# Designing a minibinder against a PepSY-like protein

The target is a beta-lactamase-inhibitor-like PepSY-like domain-containing protein from Bacteroidota.

Target sequence: MKKIFLAAAFLTATVISSFANPIEKADPKAEAVFNKQFAAAQGAIWSKTEEGLLKVNFVWGGHSTVVYFNDKAEIIGSVRNMFYDQLPLTIIRSVESKYQSPVVIEVREISNEEGTKYALVLEEKTKRYNVRLNSLGEILSSEKVKK

Starting binder sequence: MSEEERRRRRYRSLSNGEIQMMYNMAENLMIRARSFLAKYIKKKDDGDLSEDEKEEAKELIEALEEFLEKYGEYLSDGTKEDLEELIEMLEAIL

A model of the two together, with the target as the first chain:
């Protein structure tokens, strides 16, 4: 039950950050996995989600990144902030074919066992949208939000 | 109409260039705050921060708060919450 709900919450990527309490010492197994996979990471801060899921926030390749671990110290997903012009061309084409001259406020790349998705916040004229796309550029959702 | 309503009507949409500048500033602040926190979270248990370190933390908090004051209504909810979380983490180590 909790594993299914945590995966679903992560996949929606509505980042409603609750207050995180930093952990001075993370699980040593998770730290070893992290150090192996993200050798050049800077500024790593370990914490837990409200659901108790272990996560680490850091800078990698110049981008703010968060990685999530299960209770077996396996990486189950990641979220990376990026700029719009760093997106695959396929994603950019889909956004620009759907929206008239969009102003892209935020881009997050979300990866988990189901694949990679993109969560954008963009404005078209005076309206703001939360837009999700899969790695093929198919728009999975477009929800109008309050600015 | 009230002055508050008049001020809200004066807020404008940011241009593409202004959005990119805003997010560059946000990312730089997040990098600075996270790097500071990573260095000093363990140090809190080994002793107090130095006066220079406390001043740096206070300067980071002030910069984050000023950024949120100016740009908070333009940010995505997620980015705004990330910045607020960093402020709370910085406050917790003072």
């Amino acid at each position: 039950m909790k594993k299914i709900f945590l995966a679903a919450a992560f996949l929606t990527a509505t980042v409603i950050s609750s207050f995180a309490n930093p952990i001075e010492k993370a699980d040593p197994k998770a730290e070893a996995v992290f150090n192996k996979q993200f050798a050049a990471a800077q500024g790593a801060i370990w914490s837990k989600t409200e659901e108790g899921l272990l996560k680490v926030n850091f800078v990698w390749g110049g981008h703010s990144t968060v990685v999530y671990f299960n209770d077996k110290a396996e990486i189950i997903g990641s979220v990376r902030n990026m700029f719009y012009d760093q997106l695959p061309l396929t994603i950019i084409r889909s956004v620009e074919s759907k929206y008239q001259s969009p102003v892209v406020i935020e881009v997050r790349e979300i990866s988990n066992e189901e694949g990679t998705k993109y969560a954008l916040v963009l404005e078209e004229k005076t309206k703001r949208y939360n837009v999700r796309l899969n790695s093929l550029g198919e728009i999975l959702s477009s929800e109008k939000v309050k600015k | 109409m009230s002055e508050e309503e008049r001020r809200r009507r004066r807020y404008r949409s940011l241009s593409n260039g202004e959005i990119q500048m805003m997010y560059n500033m946000a990312e730089n602040l997040m990098i600075r705050a996270r790097s500071f926190l990573a260095k000093y979270i363990k140090k809190k248990d080994d002793g107090d921060l130095s006066e220079d370190e406390k001043e740096e933390a206070k300067e980071l908090i002030e910069a984050l708060e000023e950024f949120l004051e100016k740009y908070g209504e333009y940010l995505s909810d997620g980015t705004k919450e990330d910045l607020e979380e960093l402020i709370e983490m910085l406050e917790a180590i003072l």

Nothing here is measured: every structure and outcome is a computed prediction.

## Trial 1

Problem: Does I31A + K42P + E85K hurt or help the starting binder's predicted binding?

Solution: It hurts greatly, so the starting design remains the baseline. Binder I31 lies against target V59 and binder E85 against target A20, but the variant cannot be placed reliably. Alanine offers less hydrophobic surface, lysine reverses a charge, and proline may break binder helix 2.

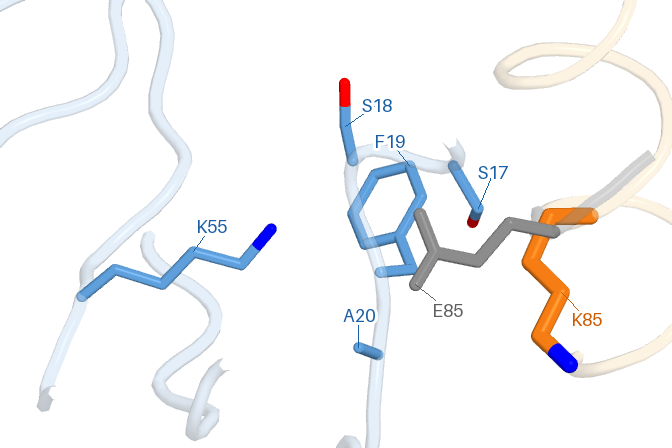
E85K, with the old side chain gray, the new one orange, and target residues including S18, F19 and A20 blue. In every panel, a dashed line is a polar contact in that particular model; the description keeps to bonds found in a majority of the models.

## Trial 2

Problem: Following I31L + E81D, how does the binder compare with the baseline?

Solution: It is predicted to bind comparably, and the baseline stays. Leucine keeps the contact with target V59 and adds target Q42, while binder D81 settles against target V15. Binder Y23 loses target E106, perhaps offsetting those gains.

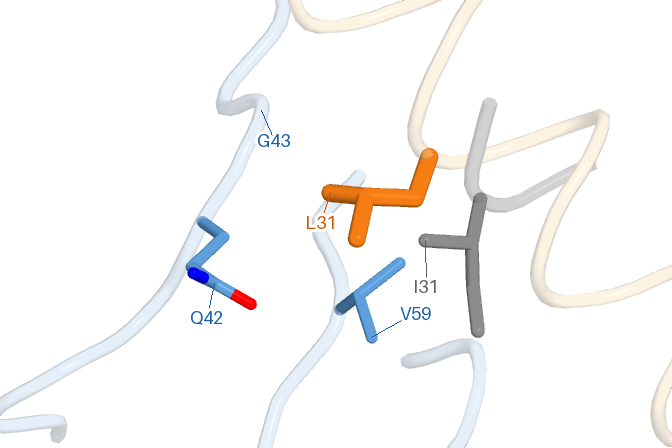
I31L beside target Q42, G43 and V59.

## Trial 3

Problem: Is Y74F + E81V likely to reinforce the modelled interaction?

Solution: No, it likely undermines it. Binder Y74 only grazes target I105 and R128, as binder E81 does target V15 and S17, yet the variant's placement becomes uncertain. Such faint contacts do not explain the loss.

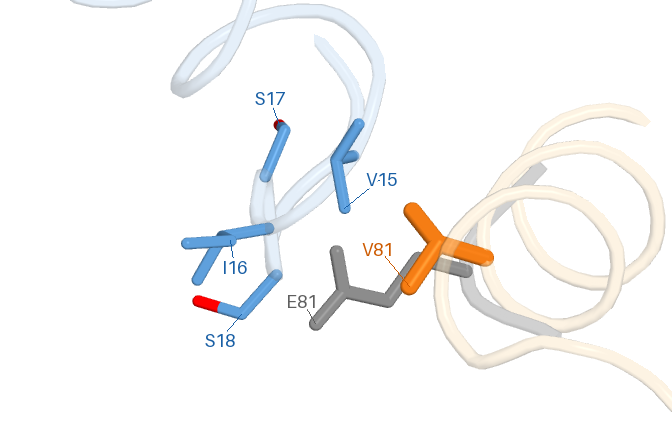
E81V near target V15, I16, S17 and S18.

## Trial 4

Problem: Does S76W + E88F weaken predicted binding?

Solution: Yes, severely, leaving no dependable arrangement. Binder S76, in a loop, hydrogen-bonds to target E106 and touches target V121, while binder E88 meets target F19. Tryptophan may be too large for serine's niche, though neither mutation is tested alone.

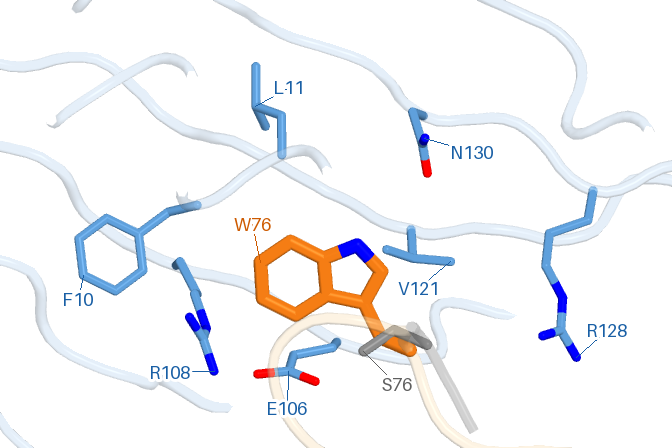
S76W among target E106, R108, V121 and R128.

## Trial 5

Problem: Would you expect M30I + I31L to destabilise the complex?

Solution: No, the complex is predicted to be stabilised, and this becomes the baseline. In binder helix 2, L31 again touches target Q42 and V59. Position 30 now brushes target V59 and S64 instead of S64 and N81. Trial 2 included I31L without a gain, which suggests that M30I matters, but E81D clouds that comparison.

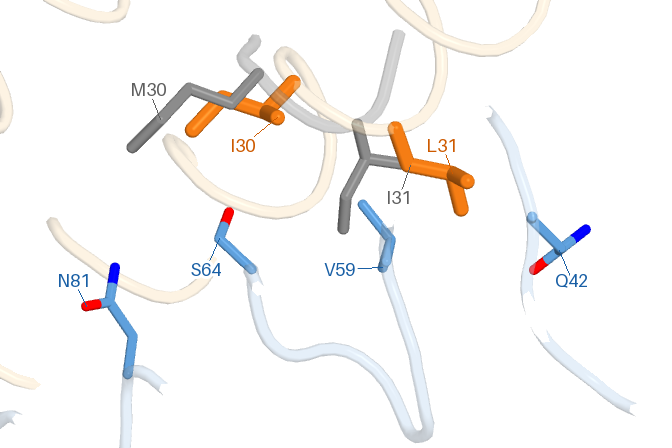
M30I + I31L with target Q42, V59, S64 and N81.

## Trial 6

Problem: Does L31F + K44Y + E81Y hurt or help predicted binding?

Solution: It hurts badly, and no trustworthy complex emerges. Phenylalanine may crowd target Q42 and V59, where leucine fits, and tyrosine cannot replace binder K44's salt bridge to target E24. Binder E81 has no lasting contact to lose.

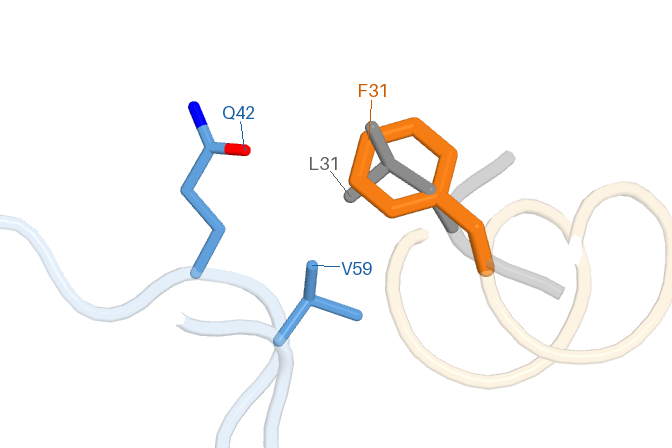
L31F beside target Q42 and V59.

## Trial 7

Problem: Following Y11D + Q20I, how does the binder compare with the baseline?

Solution: It is predicted to bind far worse, with its position unresolved. Binder Q20 rests on target F83 and hydrogen-bonds to target D85, a bond that isoleucine's side chain cannot make. Binder Y11 skims target E123, which might repel an aspartate.

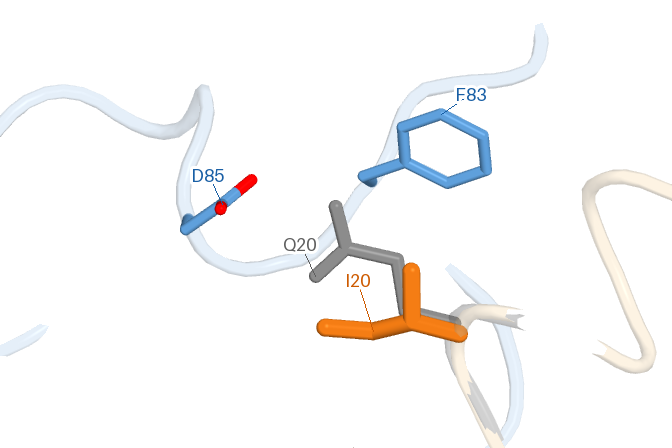
Q20I, overlaid on the earlier design's pose, with target F83 and D85.

## Trial 8

Problem: Is L31D + R34Y + E85P likely to reinforce the modelled interaction?

Solution: No, it likely undermines it severely, and the binder finds no clear seat. Aspartate brings charge toward hydrophobic target V59, while tyrosine may not reproduce binder R34's fit against target G43 and N57. Proline could distort binder helix 4 near target S17.

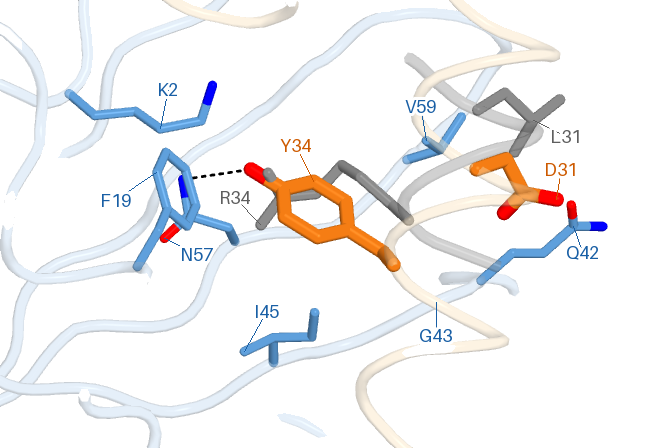
L31D + R34Y with target Q42, G43, N57 and V59.

## Trial 9

Problem: Does Q20E + E27Q + L86R weaken predicted binding?

Solution: Yes, greatly, and the docking becomes unreliable. Q20E puts a negative charge beside target D85, which probably repels it. E27Q alters a side chain that hydrogen-bonds to target S64 and N81. Binder L86 has no consistent target partner, but arginine there might disturb the binder's fold.

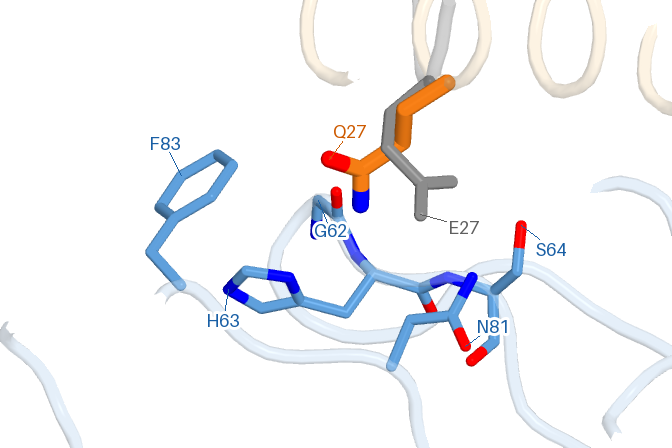
E27Q, overlaid on the earlier design's pose, with target H63, S64 and N81.

## Trial 10

Problem: Would you expect E27S + D82F to destabilise the complex?

Solution: Yes, a large destabilisation is predicted, with no settled geometry. Serine is probably too short to keep binder E27's hydrogen bonds to target S64 and N81. Phenylalanine also rules out binder D82's salt bridge to target R108.

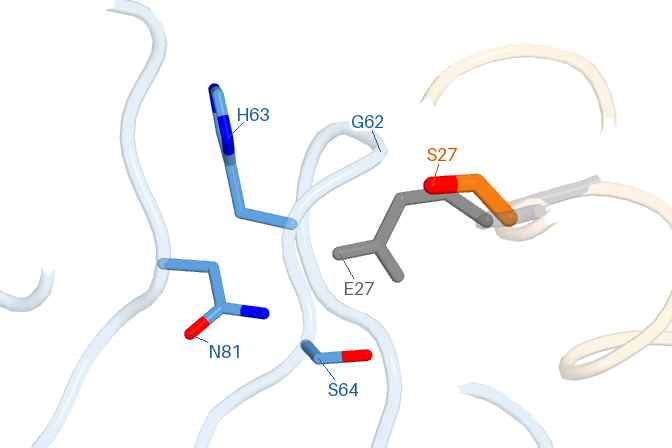
E27S near target H63, S64 and N81.

## Trial 11

Problem: Does K44H + E73Q hurt or help predicted binding?

Solution: It hurts. Histidine, shorter than lysine and mostly neutral, loses the salt bridge to target E24. The binder shifts, and its I41 leaves target I45. A new backbone hydrogen bond from binder Q73 to target R128 apparently fails to compensate.

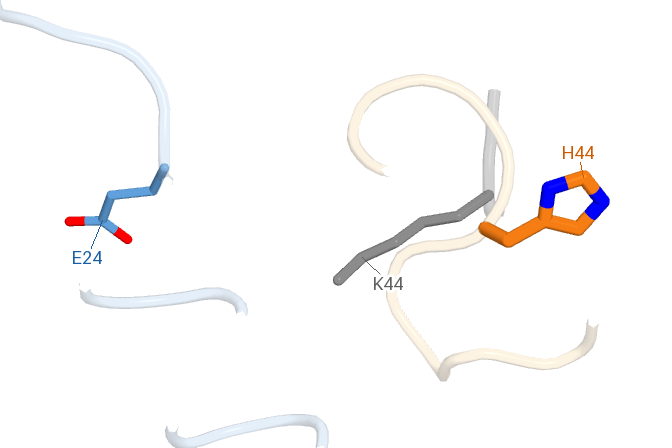
K44H with target E24.

## Trial 12

Problem: Following I19L + L31W, how does the binder compare with the baseline?

Solution: It is predicted to bind much worse and cannot be positioned with certainty. Binder I19 nestles against target I105, where leucine's different branching might fit poorly. Tryptophan may overfill the space by target Q42 and V59, as suspected for phenylalanine in trial 6.

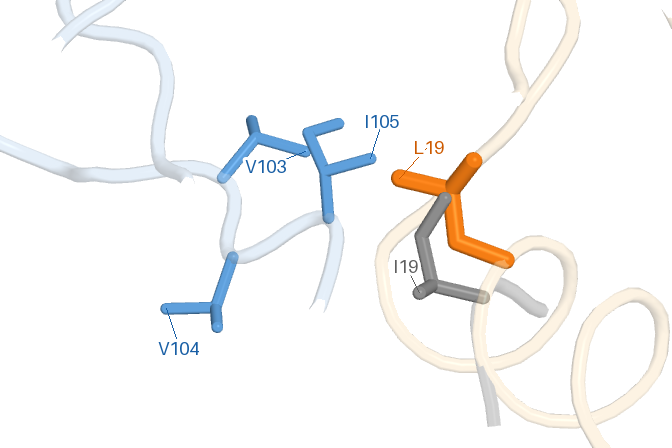
I19L beside target V103, V104 and I105.

## Trial 13

Problem: Is S13R + N24Q likely to reinforce the modelled interaction?

Solution: Yes, it likely does, and both mutations join the baseline. Binder loop position 13 has no persistent contact before or after, and position 24 stays against target F83. The gains lie elsewhere: binder D82 and E85 hydrogen-bond to the backbone of target S17 and S18, respectively. The effect may therefore be indirect.

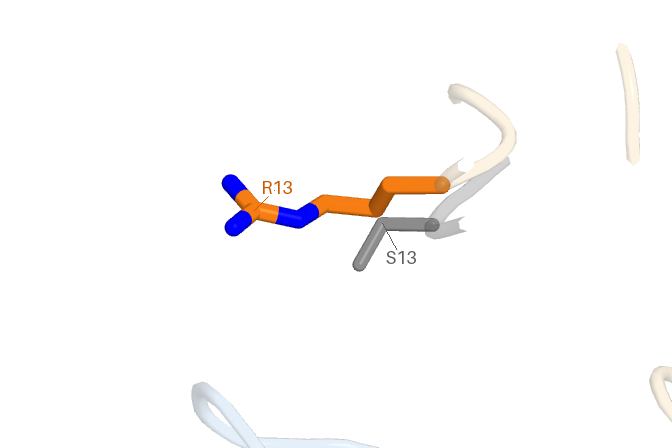
S13R, with no target residue near enough to draw.

## Trial 14

Problem: Does E27S + A38Y + Y74I weaken predicted binding?

Solution: Yes, sharply, leaving the binding mode undefined. Serine again probably falls short of target S64 and N81. Tyrosine may clash where small binder A38 meets target G43, and isoleucine could disturb binder Y74's backbone hydrogen bond to target R128.

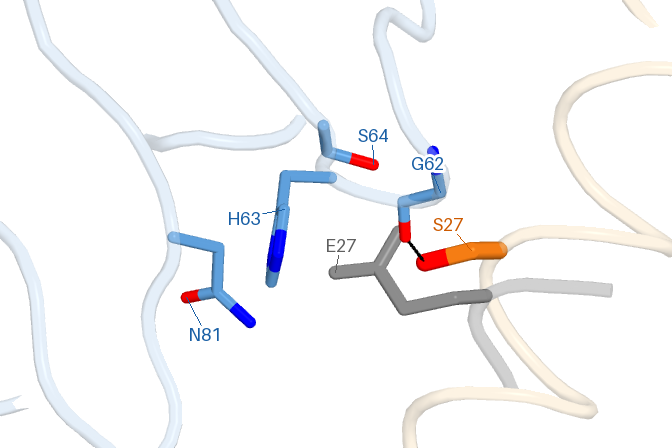
E27S with target G62, H63, S64 and N81.

## Trial 15

Problem: Would you expect Y23R + E85Q + E88D to destabilise the complex?

Solution: No, stabilisation is predicted, and all three enter the baseline. Binder position 23 trades its contacts with target I105 for packing against target F83 and a salt bridge to target E106. Binder Q20 regains its hydrogen bond to target D85. These gains may outweigh the losses: binder Q85 keeps target S18 but not S17 or F19, and binder D88 no longer reaches target F19.

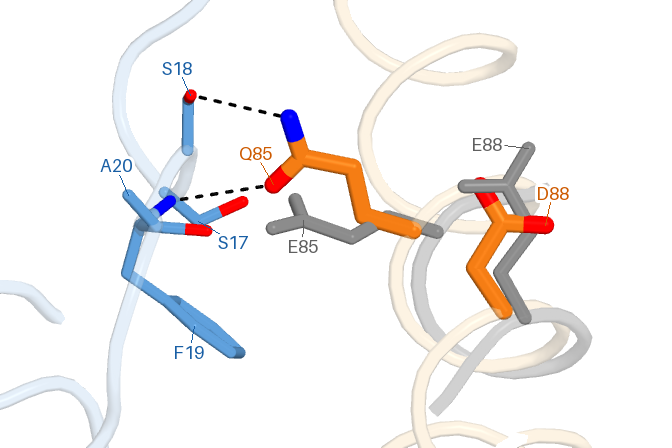
E85Q + E88D near target S17, S18, F19 and A20.

## Trial 16

Problem: Does R13Q + L37F hurt or help predicted binding?

Solution: Neither, so the baseline stays. Binder R13 by now touches target V103; glutamine keeps that contact and hydrogen-bonds to target E123. Phenylalanine retains target I45 and adds target F19. Extra contacts do not guarantee a better prediction.

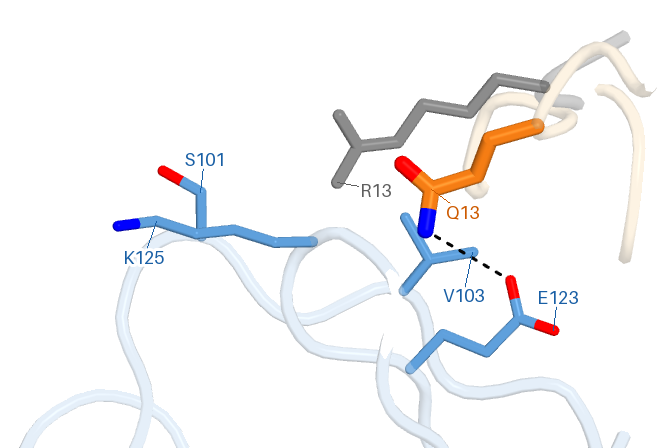
R13Q with target S101, V103, E123 and K125.

## Trial 17

Problem: Following R23W + A38S, how does the binder compare with the baseline?

Solution: It is predicted to bind better and becomes the baseline. Tryptophan gives up arginine's salt bridge but spreads across target I16, N81, F83 and E106, and hydrogen-bonds to the backbone of target I105. Serine stays against target G43 and adds a hydrogen bond to the backbone of target A44. Either mutation could drive the gain, which comes despite binder D82 losing its salt bridge to target R108.

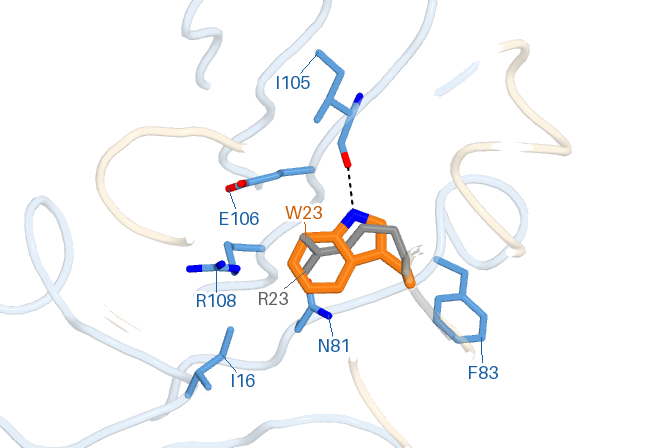
R23W among target I16, N81, F83, I105 and E106.

## Trial 18

Problem: Is I41F + K58R likely to reinforce the modelled interaction?

Solution: No, it likely leaves it as is, and neither mutation is kept. Phenylalanine preserves binder I41's contacts with target P22 and I45, but not target E24. Binder position 58 makes no regular contact either way, and binder S76 loses its backbone hydrogen bond to target E106.

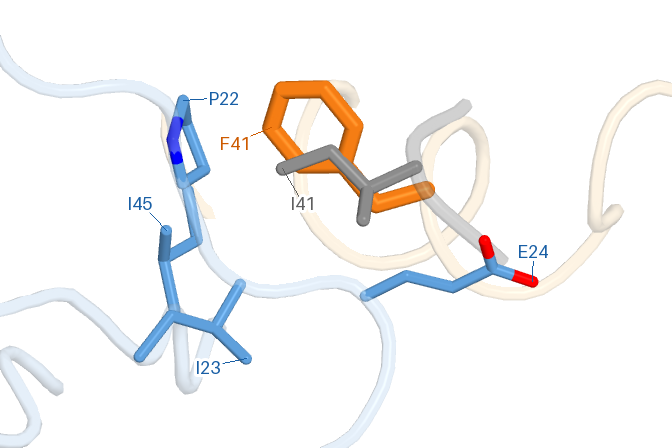
I41F near target P22, I23, E24 and I45.

## What this target wants from a binder

The best design is the one from trial 17: MSEEERRRRRYRRLSNGEIQMMWQMAENLILRARSFLSKYIKKKDDGDLSEDEKEEAKELIEALEEFLEKYGEYLSDGTKEDLEQLIDMLEAIL

It carries S13R + Y23W + N24Q + M30I + I31L + A38S + E85Q + E88D. It is predicted to bind far better than the start, with a confidently modelled interface.

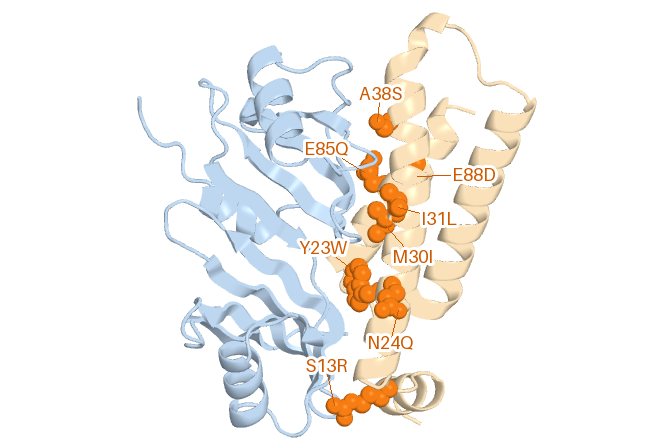
The whole final complex, with the target pale blue, the binder pale orange, and side chains that differ from the start as orange spheres.

The predictions favor an interface built on binder helix 2, though mutations always come in groups, so individual preferences are inferences. For packing, they favor a broad aromatic at 23 beside target F83 and I16, and medium aliphatic side chains at 19, 30 and 31 against target I105, I16 and V59, respectively. Position 41 accepts isoleucine or phenylalanine.

For polar contacts, they favor binder Q20 facing target D85, binder E27 reaching target S64 and N81, binder R34 bonding to the target backbone, and a small residue at binder position 38. Outside that helix, binder S76 and T79 hydrogen-bond to target E106, while binder helix 4 covers target I16, S17 and F19.

The predictions disfavor combinations that put aromatics, alanine or aspartate at binder position 31, replace binder Q20 or E27, add large rings at binder positions 38 or 76, or introduce proline into the helices.